Substitutions in a nanobody designed against a YciI family protein

The target is a YciI family protein from Mucilaginibacter: MQYIVTGYDFTDEGAVQRRLNVRPHHLDFARATKAAGNLISAAAILNEEGNAVGSVMFLQFETEEELNAWKSAEPYVTQGVWETVDVKPARVADL

The starting binder is a nanobody (VHH), numbered sequentially along its chain: EVQLVESGGGLVQAGGSLRLSCVASGINLGEYAVAWYRQPPGNERDWVATIIGGLLLYADSVKGRFTVSRDNAKNTLYLQMNSLEPEDTATYYCWDWESLIWGQGTLVTVSS

Predicted structure:
């Protein structure tokens, strides 16, 4: 089953620096997820100034329970970068 | 004080097996992502395997040969390594994604 996971960053004064500090761990987690075959694609969501304000990730897992386990361990979740996380079931086009 | 201590490394012939352990102190290894990484001589650390609750993830290069497991009562992460190849030679590190702490590493040398 494929999913679109969208994380929306906090907007407090420290949020930008927190994303920068955690980003190396987020990327390493994403690289491991990709190497395992569970990450299809990812992007930062930018505002009009070109600054990251969120993230979108296209993921695949056998079950929603596996996705939820993965999500609970994501460094942007555990270290307070994403304020809210939206999950949508998806069918990623094979182009 | 938070510490992760790996053990079980050593010299083994190709085709052999080793079991690595990573014991945590000062924290619970937790119910979150706990992982093995390895650093071959002169190279960067590579991801090997992760356990997140009941979810098990493996790098393609080790699938079918390595098994990660956890004993929460002993606060210990294990890596069972079978059918070892010379390319598996590396220092093996455990990593806790919650506390963001590395272990000290244990050297595995696989001879042909």
């Amino acid at each position: 089953m494929q999913y679109i996971v969208t994380g929306y960053d906090f907007t407090d004064e420290g949020a930008v620096q927190r994303r920068l500090n955690v980003r190396p761990h987020h990327l390493d987690f994403a690289r491991a997820t990709k190497a395992a075959g569970n990450l299809i694609s990812a992007a930062a969501i930018l505002n009009e100034e070109g600054n990251a304000v969120g993230s979108v990730m296209f993921l695949q897992f056998e079950t929603e329970e596996e996705l939820n386990a993965w999500k609970s361990a994501e460094p942007y979740v555990t270290q307070g970068v994403w304020e809210t996380v939206d999950v949508k079931p998806a069918r990623v086009a094979d182009l | 004080e938070v510490q992760l201590v790996e053990s079980g490394g050593g010299l083994v012939q190709a085709g052999g097996s080793l079991r690595l352990s990573c014991v945590a102190s000062g924290i619970n290894l937790g119910e979150y992502a706990v992982a093995w990484y390895r650093q071959p001589p002169g190279n960067e650390r590579d991801w090997v395997a992760t356990i997140i609750g009941g979810l098990l993830l493996y790098a393609d290069s080790v699938k079918g040969r390595f098994t990660v497991s956890r004993d929460n009562a002993k606060n210990t992460l294990y890596l069972q390594m079978n059918s070892l190849e010379p390319e598996d030679t590396a220092t093996y590190y455990c990593w806790d994604w919650e506390s963001l702490i590395w272990g000290q590493g244990t050297l595995v040398t696989v001879s042909s």

All structures and binding effects described here are computed rather than measured.

1. Y58V with W97Y is predicted to be strongly unfavorable for binding relative to the starting design. In the binder's CDR3, Trp97 lies against target Asp28, Phe29 and Pro75, whereas the smaller tyrosine keeps only Phe29. In CDR2, Tyr58 just grazes target Ala35 and Ala36, and valine grazes Ala36 alone. Losing the broad indole surface is the likelier cause, though the substitutions are not tested separately. The starting design remains the baseline.

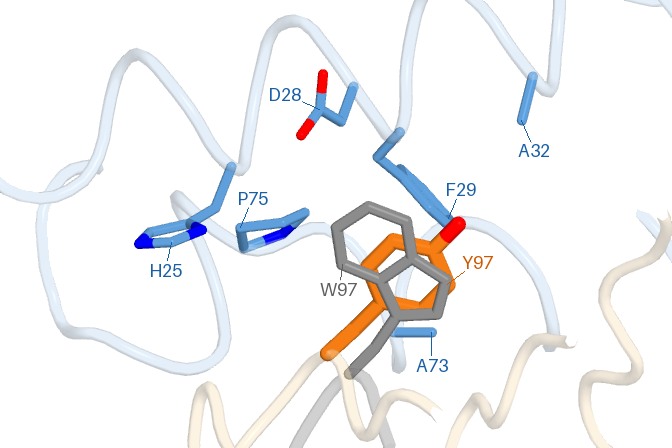
W97Y is shown with target His25, Asp28, Phe29 and Pro75, with the old side chain in gray, the new one in orange and target residues in blue. The close-ups each come from a single predicted structure, whose polar contacts are dashed; some don't hold up in repeat predictions, and the text doesn't count them.

2. Introduced into this binder, L57P with Y58N is a major setback for predicted binding. In the baseline, Leu57 of CDR2 rests on target Ala36, with Tyr58 at the edge of the same patch. The variant cannot be placed reliably on the target, so its contacts are unknown. Proline restricts the backbone and removes an amide hydrogen, which may distort this segment, but the asparagine could also contribute. Neither is kept.

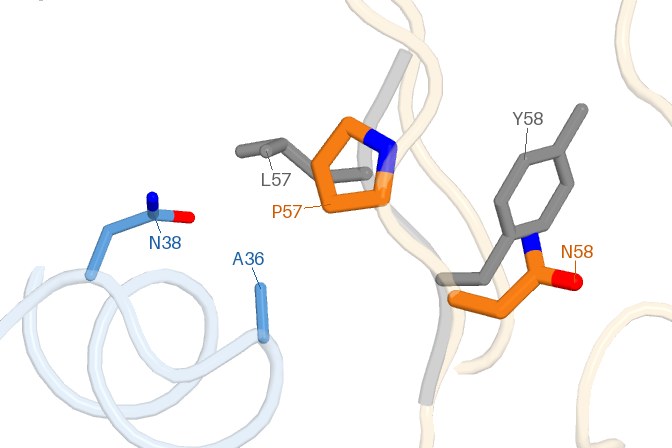
L57P and Y58N are shown near target Ala36 and Asn38, with the variant laid onto the earlier design's pose.

3. When L57M is modeled, the complex with the target is stabilized. Leucine at this CDR2 position contacts target Ala36, and methionine holds that contact while extending to Thr33. Its longer, unbranched side chain probably adapts better to this helical surface while remaining nonpolar. The variant becomes the baseline.

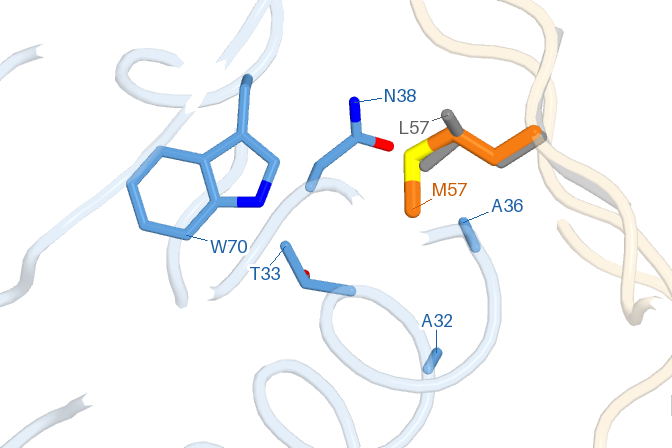
L57M is shown with target Ala32, Thr33, Ala36, Asn38 and Trp70.

4. L55K is predicted to be highly unfavorable for binding. Leu55 in CDR2 nestles against target Phe61, Glu66 and Trp70, and with lysine there the model finds no dependable binding arrangement. Although the glutamate might seem a good partner for a positive charge, the aromatic rings suggest a largely hydrophobic site, where taking an ammonium group out of water would be costly. Leu55 stays.

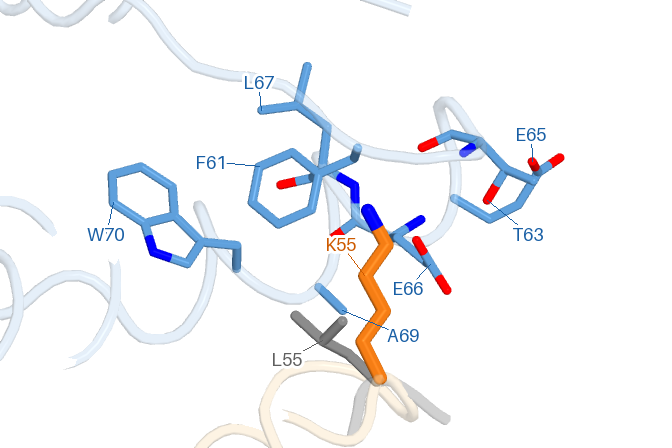
L55K is shown among target Phe61, Glu65, Glu66 and Trp70, with the variant laid onto the earlier design's pose.

5. Introduced together, M57S and W97F are a setback for predicted binding, and the binder sits differently on the target. Met57 contacts target Thr33 and Ala36, but Ser57 instead lies against Thr78 and hydrogen-bonds to Thr78 and Gln79. Binder Phe97 keeps tryptophan's contact with target Phe29 and meets Ala73 in place of Asp28 and Pro75. Both substitutions remove nonpolar surface that may hold the original orientation, so neither can be blamed alone. The baseline is unchanged.

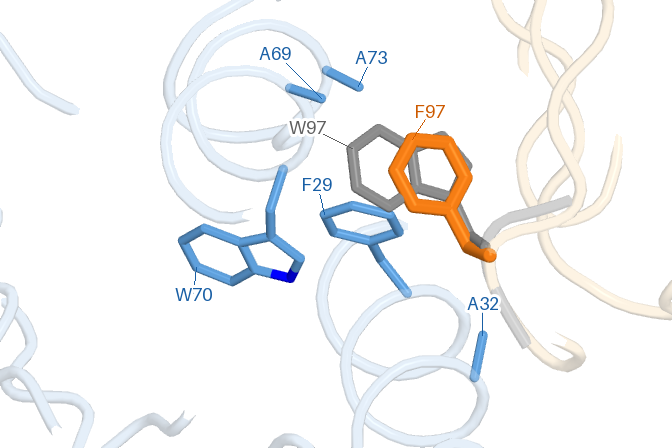
W97F is shown with target Phe29, Ala32, Trp70 and Ala73, with the old binder laid onto the new pose.

6. Modeling G54V gives a more stable complex with the target. Gly54 in CDR2 makes no lasting contact, whereas valine leans on target Glu65 and Glu66. Glutamate has nonpolar methylene groups beneath its charged tip, and a compact hydrophobic side chain plausibly benefits from covering them, extending the patch beside binder Leu55. Val54 joins Met57 in the baseline.

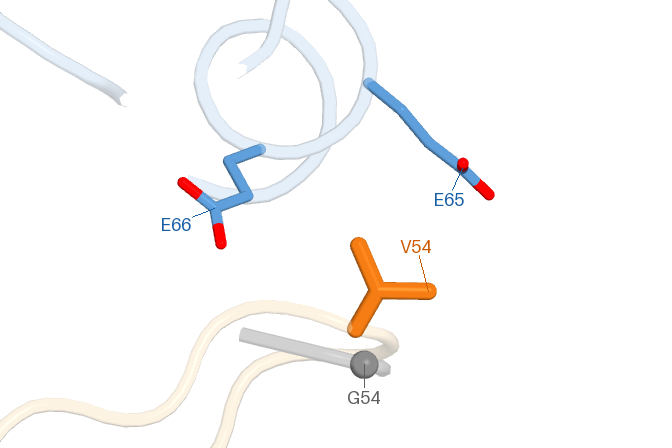
G54V is shown beside target Glu65 and Glu66.

7. V54Y is unfavorable for predicted binding. Like valine, tyrosine lies against target Glu65 and Glu66, and it adds hydrogen bonds to their backbone. Binder Met57 also regains a contact with target Thr33 that the current baseline lacks. These gains do not explain the decline, although fitting a bulky ring or desolvating its hydroxyl may cost more than the bonds return. Val54 is retained.

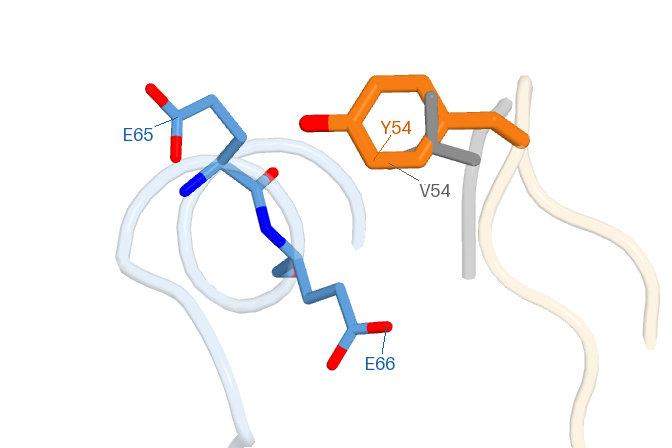
V54Y is shown beside target Glu65 and Glu66.

8. Introduced into this binder, Y32S with L100F is an improvement for predicted binding. Binder position 32, in CDR1, has no persistent target contact as either tyrosine or serine. In CDR3, Leu100 touches only target His25, while phenylalanine spans His25, Pro75 and Gln79. Aromatic faces pair well with histidine and proline rings, making Phe100 the more evident explanation, but an indirect effect of Ser32 cannot be excluded. Both enter the baseline.

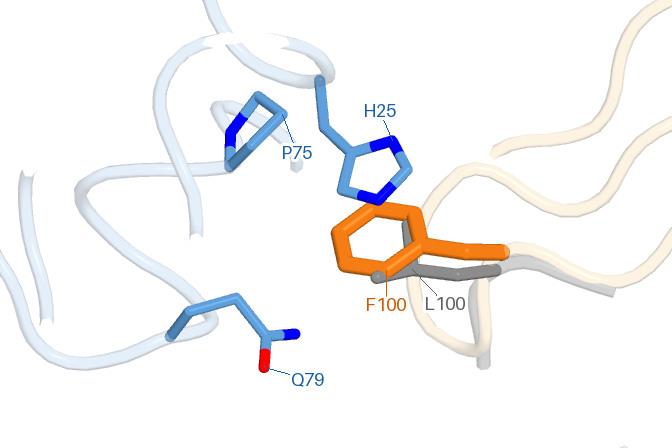
L100F is shown with target His25, Pro75 and Gln79.

9. When W97T and F100N are modeled together, the complex is greatly destabilized. In this baseline, binder Trp97 covers target Asp28, Phe29 and Ala32, and binder Phe100 covers target His25, Pro75 and Gln79. Neither small polar replacement stays in touch with the target. The backbone hydrogen bond from binder Glu98 to target Gln79 also disappears, while framework Lys63 gains a contact with target Ala36. Removing both rings appears to loosen much of CDR3's hold, and the variant is dropped.

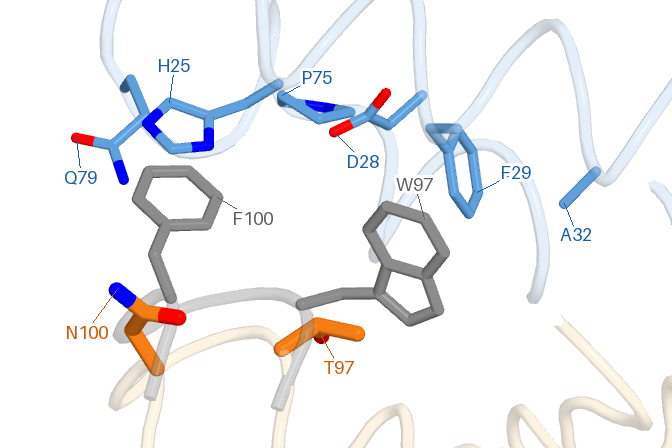
W97T and F100N are shown with target His25, Asp28, Phe29, Ala32, Pro75 and Gln79.

10. M57D is predicted to be strongly unfavorable for binding. Methionine rests on target Ala36, but with aspartate the binder adopts another orientation, in which the new residue meets target Thr78 and hydrogen-bonds to Thr78 and Gln79. Serine finds the same partners in variant 5, and here a change at position 57 is enough by itself to shift the binder. The surface around Ala36 probably offers little to a short polar side chain, particularly a charged one. Met57 stays.

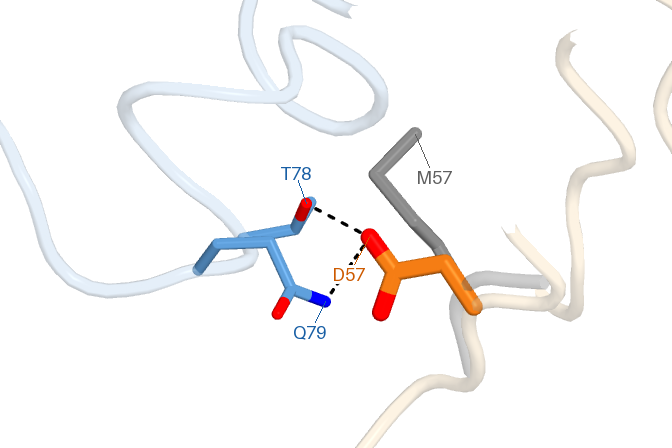
M57D is shown with target Thr78 and Gln79, with the old binder laid onto the new pose.

11. Introduced as a pair, I52N and E98G are a neutral change for predicted binding. Ile52 in CDR2 makes nonpolar contacts with target Phe29, Ala69 and Ala73, which asparagine trades for hydrogen bonds to Ser72 and the backbone of Ala69. In CDR3, Gly98 only brushes target Gln79, without the backbone hydrogen bond that Glu98 makes. Binder Leu55 also exchanges target Glu66 for Ala69. The new polar bonds may offset the losses, though the separate effects are unknown. Neither substitution is carried forward.

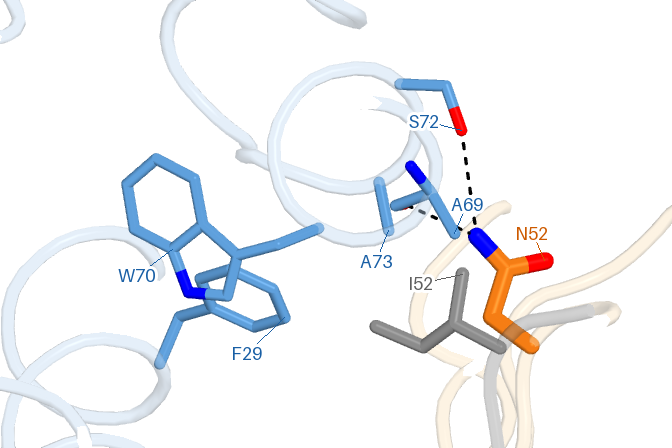
I52N is shown with target Phe29, Ala69, Trp70, Ser72 and Ala73.

12. When L29V is modeled, the stability of the complex is essentially unaffected. Neither leucine nor valine at this CDR1 position engages the target consistently, so shortening the side chain presumably takes nothing from the interface. The baseline keeps Leu29.

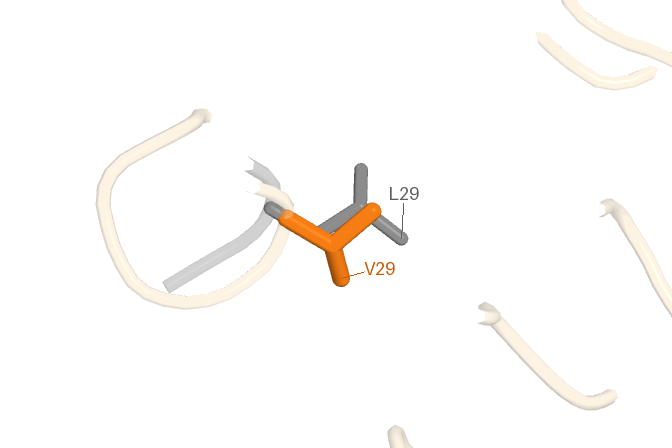
L29V is shown in the binder, with no target residue close enough to be drawn.

13. S32A is neutral for predicted binding. Alanine, like serine, forms no regular contact with the target from this part of CDR1. The serine hydroxyl therefore seems dispensable and is unlikely to account for the gain in variant 8. Ser32 remains in the baseline.

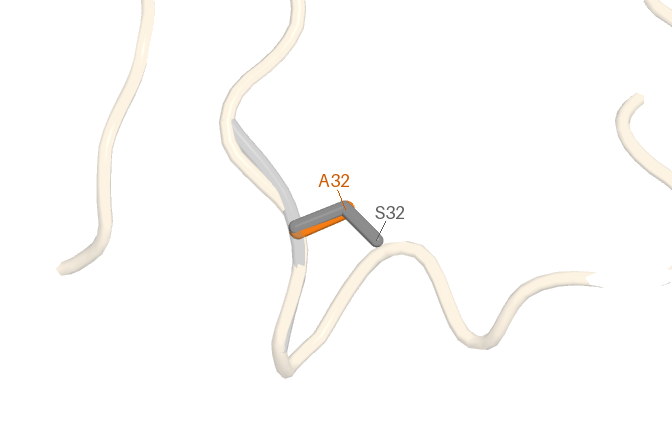
S32A is shown in the binder, with no target residue near enough to appear.

14. Introduced into this binder, S99N makes little difference to expected binding. Position 99 lies in CDR3 between residues that reach the target, yet neither serine nor asparagine maintains a contact of its own. That probably explains why one small polar side chain serves as well as the other. Ser99 is kept.

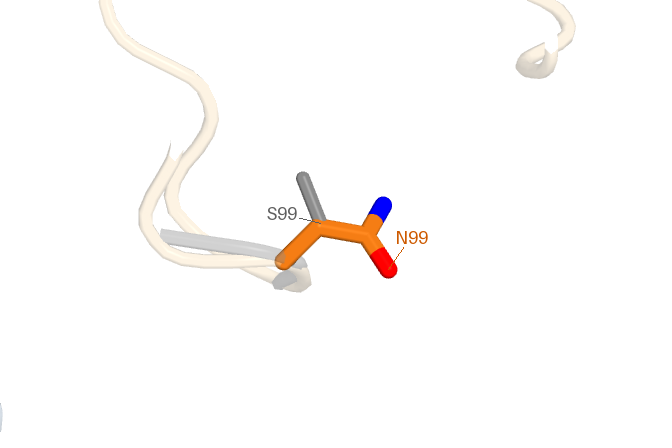
S99N is shown in the binder, with no target residue within drawing range.

15. With E98R modeled, the complex is about as stable as before. The backbone hydrogen bond between binder Glu98 and target Gln79 gives way to a bond from arginine to the backbone of target Ser72. Tolerance of a charge reversal, together with the glycine in variant 11, suggests that this CDR3 position does not depend on a negative charge. The baseline retains Glu98.

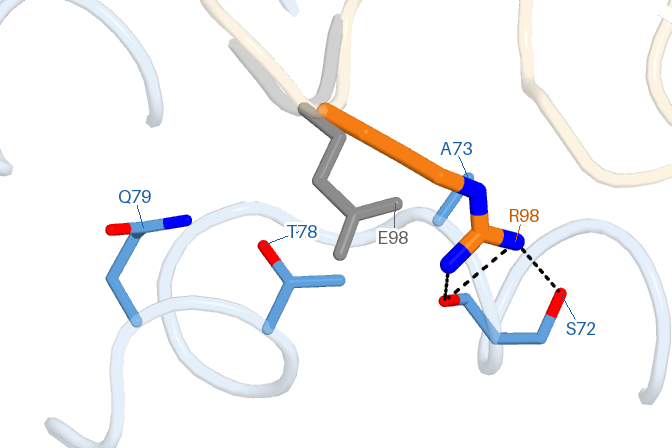
E98R is shown with target Ser72, Ala73, Thr78 and Gln79.

16. Y58R is predicted to be neutral for binding. Arginine skims target Ala35 and Ala36 much as tyrosine does, and binder Met57 picks up target Thr33 and Trp70 without a clear benefit. Position 58 appears peripheral, which points toward W97Y and L57P as the main liabilities in variants 1 and 2, although valine and asparagine are never tested alone here. Tyr58 stays.

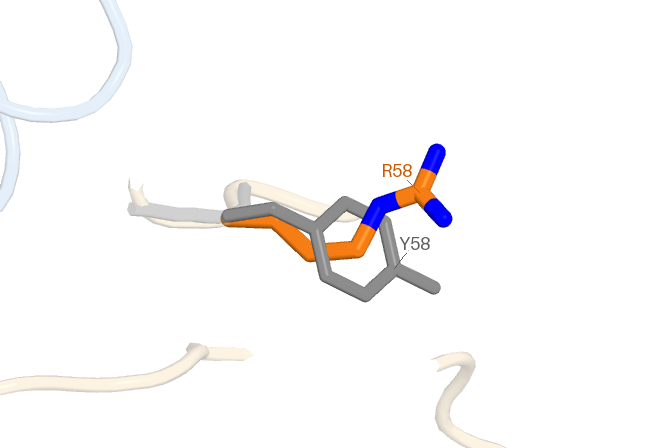
Y58R is shown in the binder, with no target residue close enough to be drawn.

The best design overall is variant 8, which carries Y32S, G54V, L57M and L100F. It is predicted to bind far better than the starting design, and its interface is modeled with confidence.

Its sequence is: EVQLVESGGGLVQAGGSLRLSCVASGINLGESAVAWYRQPPGNERDWVATIIGVLLMYADSVKGRFTVSRDNAKNTLYLQMNSLEPEDTATYYCWDWESFIWGQGTLVTVSS

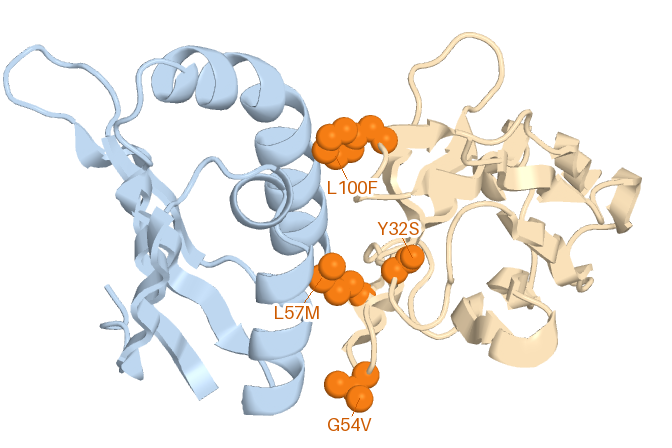
The whole final complex is shown with the target in pale blue, the binder in pale orange and the side chains that differ from the start as orange spheres.

For this target, the predictions favor a largely nonpolar binding surface, with aromatic side chains in CDR3 and aliphatic ones in CDR2. In CDR3, they favor Trp97 over target Asp28, Phe29 and Ala32, and Phe100 against target His25, Pro75 and Gln79, although the evidence for both comes from paired substitutions. In CDR2, they favor a compact valine at 54 beside target Glu65 and Glu66, leucine at 55 against target Phe61, Glu66 and Trp70, and a flexible methionine at 57 on target Ala36. Binder Ile52 sits on target Phe29, Ala69 and Ala73, where a hydrogen-bonding asparagine may also serve.

The modeled interface also includes residues whose alternatives are untested: binder Trp95 on target His25, framework Trp47 on target Ala32, Ala35 and Ala36, and framework Lys63 hydrogen-bonded to the backbone of target Ala36. Binder positions 29, 32, 58, 98 and 99 each accept the single substitution tried, with no clear gain.

The predictions argue against lysine at binder position 55, short polar or acidic residues at 57 and a bulky tyrosine at 54. Less certainly, they also disfavor proline at 57 and smaller side chains at 97 and 100. No variant that adds hydrogen bonds at a substituted position improves predicted binding, whereas every improvement comes with a hydrophobic side chain reaching more of the target.